Side-chain changes in a minibinder against PilH

The target is the bacterial twitching motility response regulator PilH.

Target sequence: MAAIHTVLIADDSDTQLLHLKSILEAAGYQTITANSGNEAISLSQTLSPDAIMLDIVMEDGDGYKACRTIKKNPETINTPIIMVSSKSNPVDKQWARQLGATDYIVKPYENSEVLEKLQAI

Starting binder sequence: SRARRELALFREVIKEAPPEHRPGLRRFADRMEALIRRSAGNPAKLAVLEILLRFAKATYRYAKRQDPDGAKDFAPFLLQVAAQQ

A model of the two together, with the target as the first chain:
Amino acid sequence: MAAIHTVLIADDSDTQLLHLKSILEAAGYQTITANSGNEAISLSQTLSPDAIMLDIVMEDGDGYKACRTIKKNPETINTPIIMVSSKSNPVDKQWARQLGATDYIVKPYENSEVLEKLQAI
Amino acid sequence: SRARRELALFREVIKEAPPEHRPGLRRFADRMEALIRRSAGNPAKLAVLEILLRFAKATYRYAKRQDPDGAKDFAPFLLQVAAQQ
């Protein structure tokens, strides 16, 4: 099993990014931050993170679009994606899974839930 | 009912869709109509159908504007979910 060292986190909220960054870095991960879905797509291709955590609702592109794009590109198709979202309906989770997401976290989340989901990859 | 209201709102979304998307979205709407009729007197089931219709409306509108390639895959997904109901 490949170890996860570097995690790309994408959210258009600086507050949400800083919170998630602090959780991951306290646990020993390195983080790459993106403020948009398009930036997350670009950084996934150029920096090759070991895992990606995507917020669904972002201004320039839905996190669903970013997930679909990353999972259709041969260079990034194998990078696990965890969706992070305030959307909690079962069909939102089903759609994320259809687009290739590995897992889904509903906001608000506990720090331990974030770390458990990364460890389960 | 709320589910019937949401179905009517989703049928309006179909009218705004590109012609190539309409047949799949209409099949989904027709399946949902049958499910709503069959679920008369079952408030829990009607609530699930209302949620699916709200999701279908919101997600299709966004995908059509922002992810046209993803929008073409959306009706097959909706039909699959409706079949599970």

All structures and effects described here come from computer prediction, not from measurement.

Candidate 1. What does I51->G/F74->L do to the starting binder, the first template? Binder I51, in helix 3, rests against target N89, and binder F74, in helix 4, against target W95.

Result: The pair is predicted to improve binding and becomes the template. G51 hydrogen-bonds to target N89 through its backbone, while L74 keeps the contact with target W95. An aromatic ring seems unnecessary at 74, though either change could explain the gain.

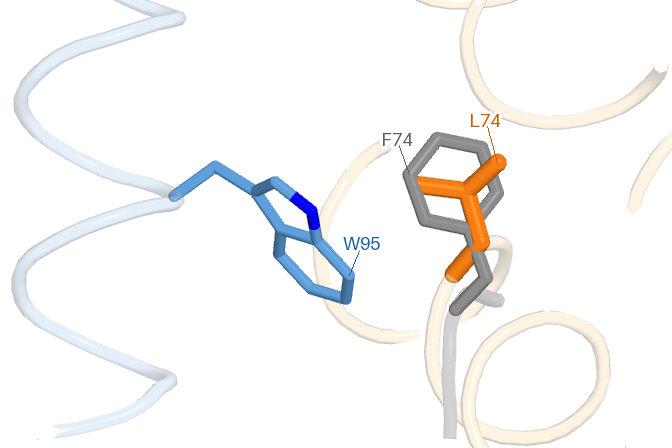
Binder change F74->L beside target W95, with the old side chain gray, the new one orange and the target blue. Dashes in these pictures mark polar contacts in a single prediction; a bond that most other predictions lack is treated as absent in the text.

Candidate 2. How does Q66->D/F77->V fare? The backbone of binder Q66 hydrogen-bonds to target K65, and binder F77, in helix 4, lies against target V91, Q94, W95 and Q98.

Result: Predicted binding is greatly impaired, and the template stays. The binder cannot be placed reliably, so its new contacts are unknown. Valine may be too small to cover the phenylalanine's patch, but the aspartate could also contribute.

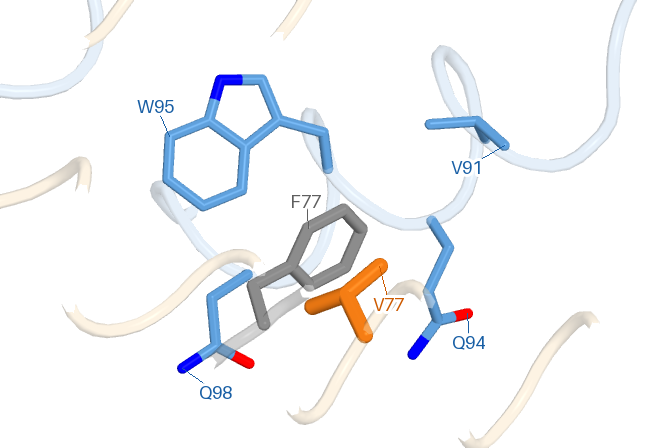
Binder change F77->V with target V91, Q94, W95 and Q98.

Candidate 3. What about L74->I/F77->Y? Both binder residues touch target W95, and F77 also meets target V91, Q94 and Q98.

Result: These changes are predicted to impair binding severely, leaving no dependable pose. Both are chemically modest, which suggests a close fit with little room for either an added hydroxyl or a branch next to the backbone.

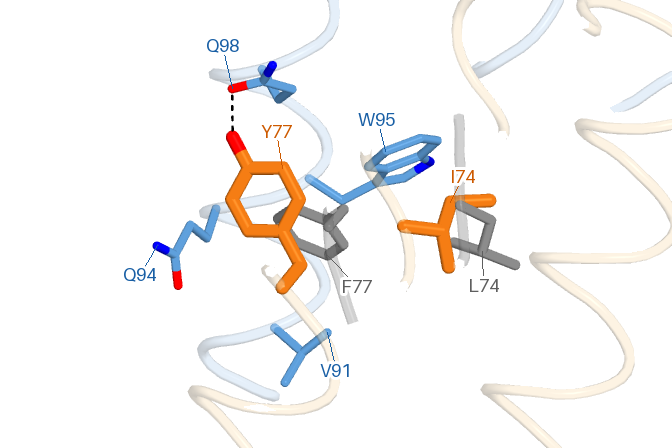
Binder changes L74->I/F77->Y with target V91, Q94, W95 and Q98.

Candidate 4. What follows from Y62->V/D73->E? In helix 3, binder Y62 leans on target D62 and hydrogen-bonds to its backbone. In helix 4, binder D73 only grazes target W95.

Result: A large improvement in binding is predicted, and both changes enter the template. V62 hardly reaches target D62, whose backbone now bonds to binder Q66. E73 lies against target R68 and forms a salt bridge with it. Glutamate's extra carbon plausibly brings its charge within reach, although neither change is tested alone.

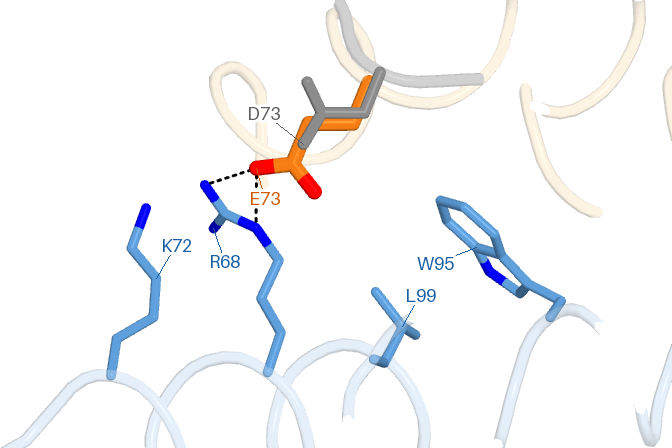
Binder change D73->E with target R68, K72, W95 and L99.

Candidate 5. Does Q66->N matter? Binder Q66, at the end of helix 3, hydrogen-bonds to the backbone of target E59 and D62, and through its own backbone to target K65.

Result: Predicted binding is essentially unchanged, and the template keeps Q66. The shorter asparagine retains only the bond to target K65, so the other two bonds appear dispensable here.

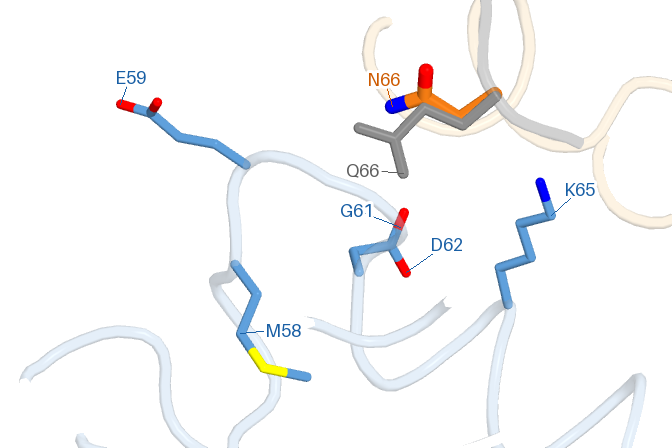
Binder change Q66->N with target E59, G61, D62 and K65.

Candidate 6. What happens with F55->Y/Q66->Y? Binder F55, in helix 3, sits against target V91, D92 and W95, while binder Q66 bonds to target E59, D62 and K65.

Result: The two tyrosines are predicted to impair binding greatly, and no trustworthy arrangement emerges. A hydroxyl at 55 may be buried without a partner, or a ring at 66 may crowd the target loop.

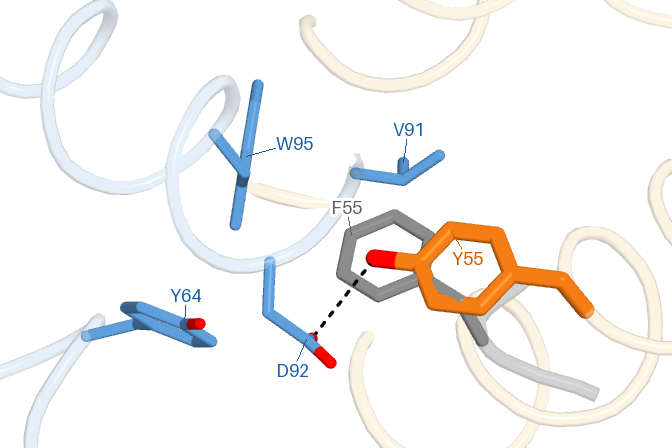
Binder change F55->Y with target Y64, V91, D92 and W95.

Candidate 7. How does E73->W/F77->Y compare with the template? Binder E73 pairs with target R68, and binder F77 covers target V91, Q94, W95 and Q98.

Result: Binding is expected to be heavily impaired, with the binder's placement uncertain. Tryptophan cannot form a salt bridge, and the tyrosine shared with candidate 3 is also a suspect.

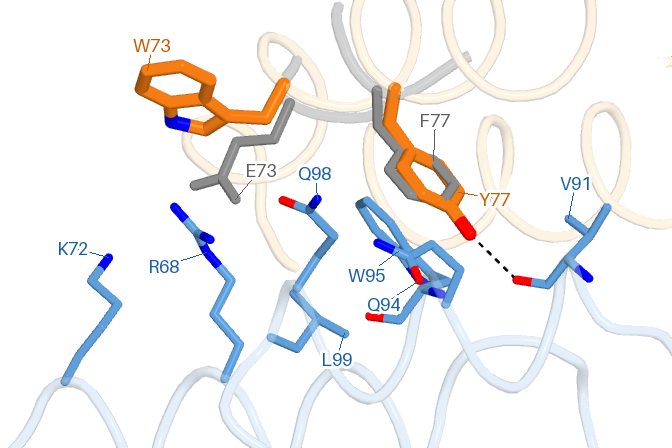
Binder changes E73->W/F77->Y with target R68, K72, V91, Q94, W95 and Q98.

Candidate 8. What is the effect of V62->I/Q66->E? Binder V62 just brushes target D62. Binder Q66 bonds to the backbone of target E59 and D62, and to target K65.

Result: The prediction is a large impairment of binding. I62 remains a marginal contact, and E66 keeps only its backbone bond to target K65. Asparagine loses the same bonds without penalty, so likelier causes are a negative charge near the acidic target loop or the extra bulk at 62.

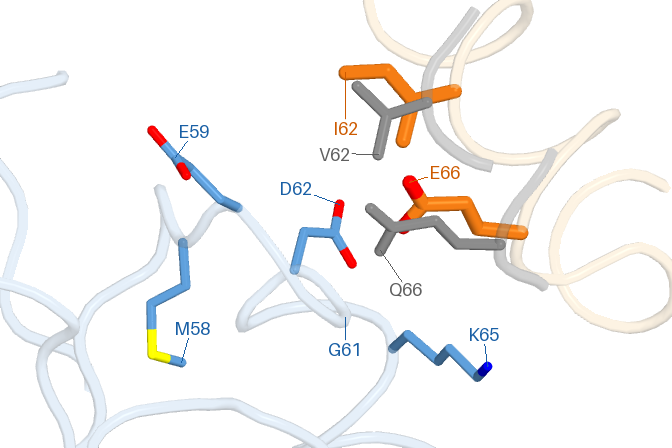
Binder changes V62->I/Q66->E with target E59, G61, D62 and K65.

Candidate 9. Where does D67->R/G70->W lead? Binder D67, in the loop before helix 4, touches target K65 and forms a salt bridge with target R68. Binder G70, in helix 4, lightly contacts target R68 and W95.

Result: This pair is predicted to impair binding sharply. W70 spreads over target Y64, K65, R68, W95 and L99, but R67 finds no lasting partner and binder Q66 loses its bond to target K65. Arginine probably repels this basic patch, and tryptophan may wedge the surfaces apart despite its added contacts.

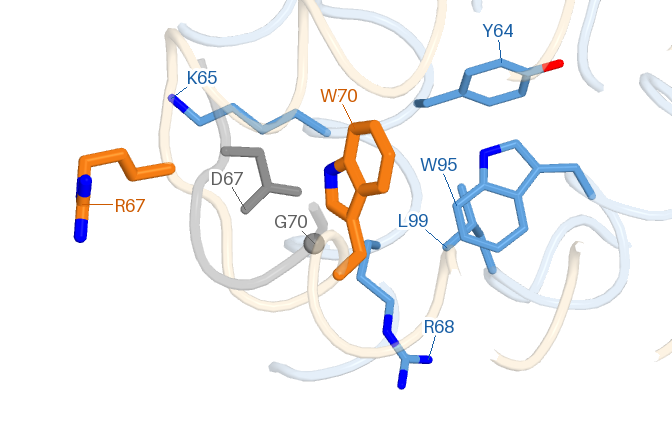
Binder changes D67->R/G70->W with target Y64, K65, R68, W95 and L99.

Candidate 10. What does G51->E/F55->D do? The backbone of binder G51 bonds to target N89, and binder F55 rests on target V91, D92 and W95.

Result: Modelled binding is greatly impaired, and the binder shifts. E51 makes no stable contact, while D55 meets target N89 and V91. Binder T59 gains contacts with target V91 and D92, but binder L52 leaves V91 and binder Q66 loses its bonds to target D62 and K65. Replacing a nonpolar ring with a small acid near target D92 is a plausible cause, though E51 may share the blame.

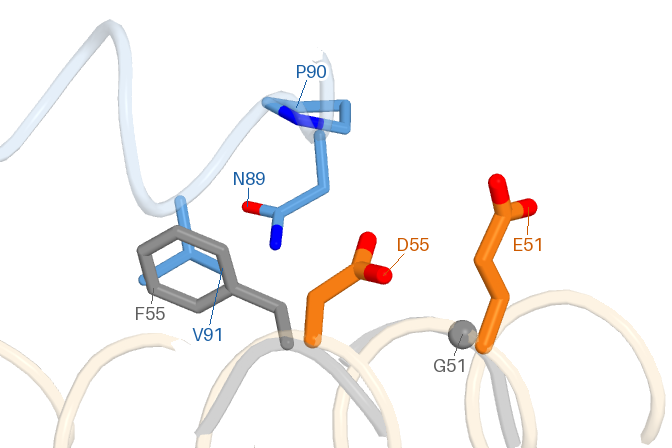
Binder changes G51->E/F55->D with target N89, P90 and V91, the old binder laid onto the new pose.

Candidate 11. How does V62->N/G70->E turn out? Both binder residues make only glancing contacts, V62 with target D62 and G70 with target R68 and W95.

Result: The changes are predicted to impair binding strongly. N62 has no persistent contact, while E70 lies against target W95 and hydrogen-bonds to it. As in candidate 9, a side chain at 70 may hinder close approach, but both cases include another change.

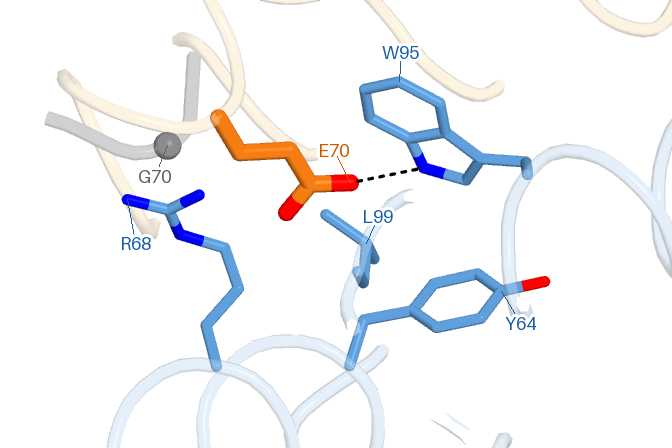
Binder change G70->E with target Y64, R68, W95 and L99.

Candidate 12. What comes of E12->R? Binder E12, in helix 1, has no regular contact with the target.

Result: Binding is predicted to stay about the same, and the change is not kept. R12 makes no regular contact either, so the reversed charge is probably too remote to matter.

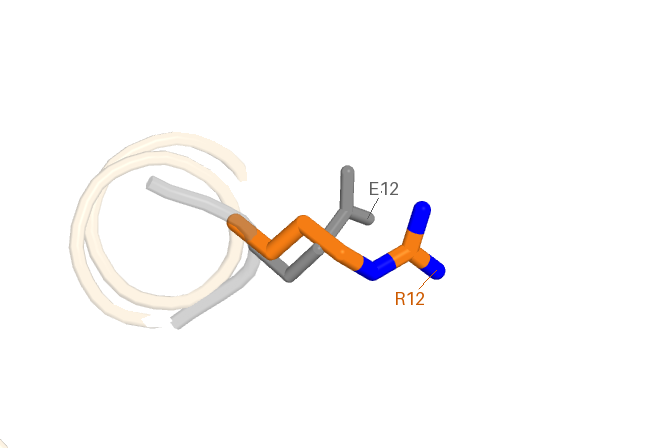
Binder change E12->R, with no target residue near enough to draw.

Candidate 13. What comes of A75->I? Binder A75, in helix 4, has no regular contact with the target.

Result: Isoleucine is predicted to improve binding and joins the template. It makes no lasting target contact itself, but binder T59 trades target W95 for target Y64. The larger side chain may adjust how the binder's helices pack, though the contacts do not establish this.

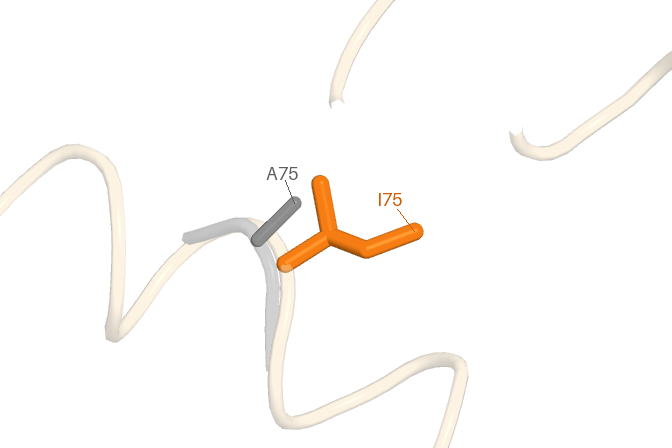
Binder change A75->I, with no target residue near enough to draw.

Candidate 14. How does the template respond to L52->R/F77->L? Binder L52, in helix 3, touches target V91, and binder F77 now contacts target V91, Q94 and W95.

Result: A severe impairment of binding is predicted, without a reliable pose. Arginine brings charge to a nonpolar contact and leucine lacks a broad, flat face, so either could disrupt packing around target V91.

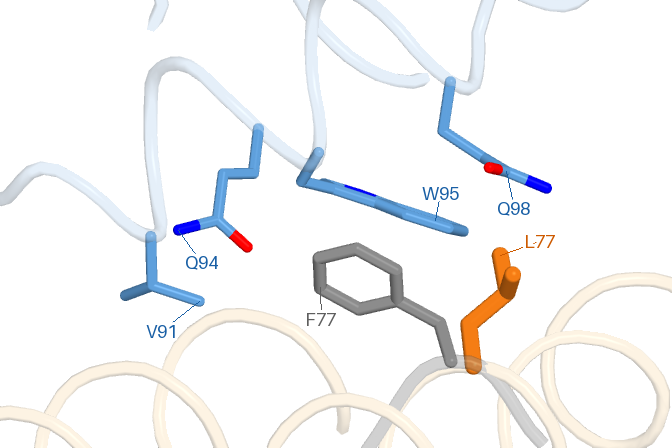
Binder change F77->L, laid onto the template's pose, with target V91, Q94, W95 and Q98.

Candidate 15. And L52->M/F77->Y? The same binder residues are involved, L52 against target V91 and F77 against target V91, Q94 and W95.

Result: Computed binding is again greatly impaired, and the placement is unresolved. Every candidate with tyrosine at 77 fares this way, which points to the hydroxyl without isolating it.

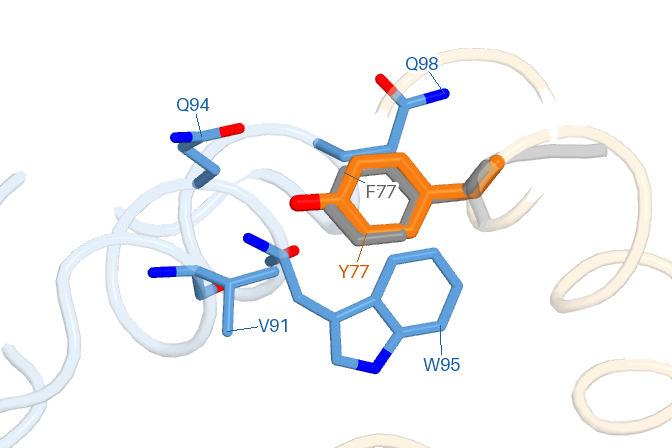
Binder change F77->Y, laid onto the template's pose, with target V91, Q94, W95 and Q98.

Candidate 16. What does L74->K do alone? Binder L74 lies against target W95.

Result: Lysine is predicted to impair binding greatly. It still touches target W95, but binder Q66 loses its bond to the backbone of target D62. That loss is tolerated in candidate 5, so the cost more likely comes from placing a charge in a nonpolar contact.

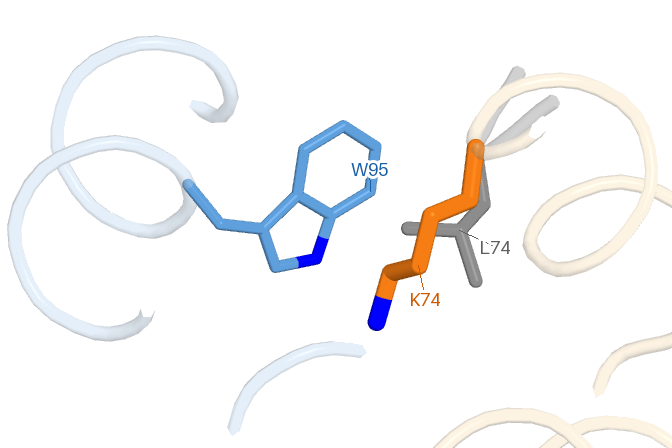
Binder change L74->K beside target W95.

Candidate 17. How does L52->M/L74->H fare? These binder leucines touch target V91 and W95, respectively.

Result: Predicted binding is badly impaired, and the model settles on no clear pose. Histidine's polarity may suit position 74 poorly, in line with the lysine result, but an effect of methionine cannot be excluded.

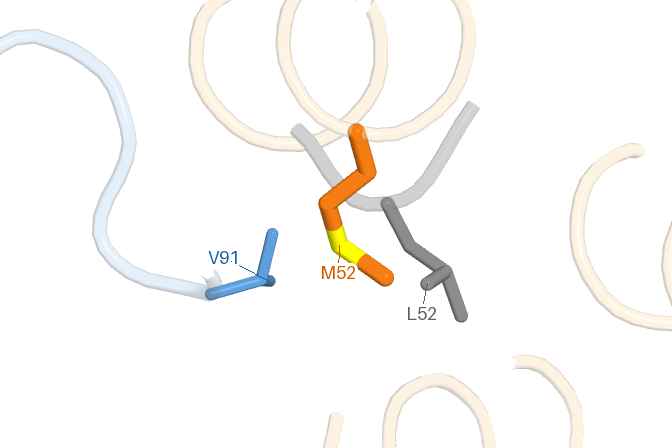
Binder change L52->M beside target V91.

Candidate 18. What happens with Q66->N/L74->I? Binder Q66 now touches target G61 and bonds to target K65 and the backbone of target D62. Binder L74 rests on target W95.

Result: The pair is predicted to impair binding, and the template stands. N66 keeps only the bond to target K65, and I74 still meets target W95. Because Q66->N is neutral on an earlier template, isoleucine's shape is the likelier cause.

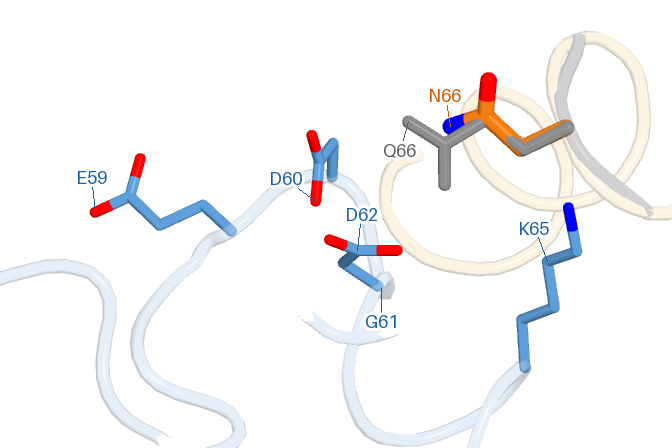
Binder change Q66->N with target E59, D60, G61, D62 and K65.

The best design is candidate 13, which carries I51->G/Y62->V/D73->E/F74->L/A75->I. Its interface is modelled with confidence, and its predicted binding is greatly improved over the start.

Final binder sequence: SRARRELALFREVIKEAPPEHRPGLRRFADRMEALIRRSAGNPAKLAVLEGLLRFAKATYRVAKRQDPDGAKELIPFLLQVAAQQ

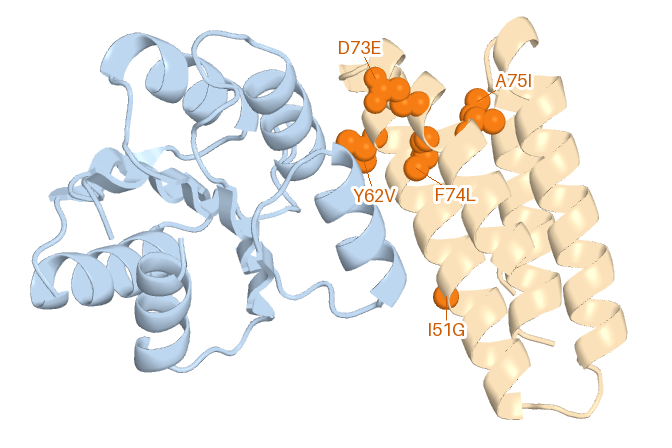
The final complex, with the target pale blue, the binder pale orange and side chains that differ from the start as orange spheres.

The predictions favor a nonpolar cover over target V91 and W95, built from binder L52, F55, L74, F77 and V81. Phenylalanine appears to suit 55 and 77, although replacements there always come with another change. Leucine suits 52 and 74, and isoleucine is preferred to alanine at 75, apparently through an indirect effect.

Beside this patch, they favor acids at binder 67 and 73, both pairing with target R68 and the glutamate at 73 also with target K72. A neutral amide serves at binder 66, whose backbone bonds to target K65, and the best design keeps valine at 62 and glycine at 51 and 70. The clearest thing to avoid is lysine at 74. Paired changes also argue against charges or hydroxyls elsewhere in the nonpolar cover, an acid at 66, a positive charge at 67 and bulk at 70.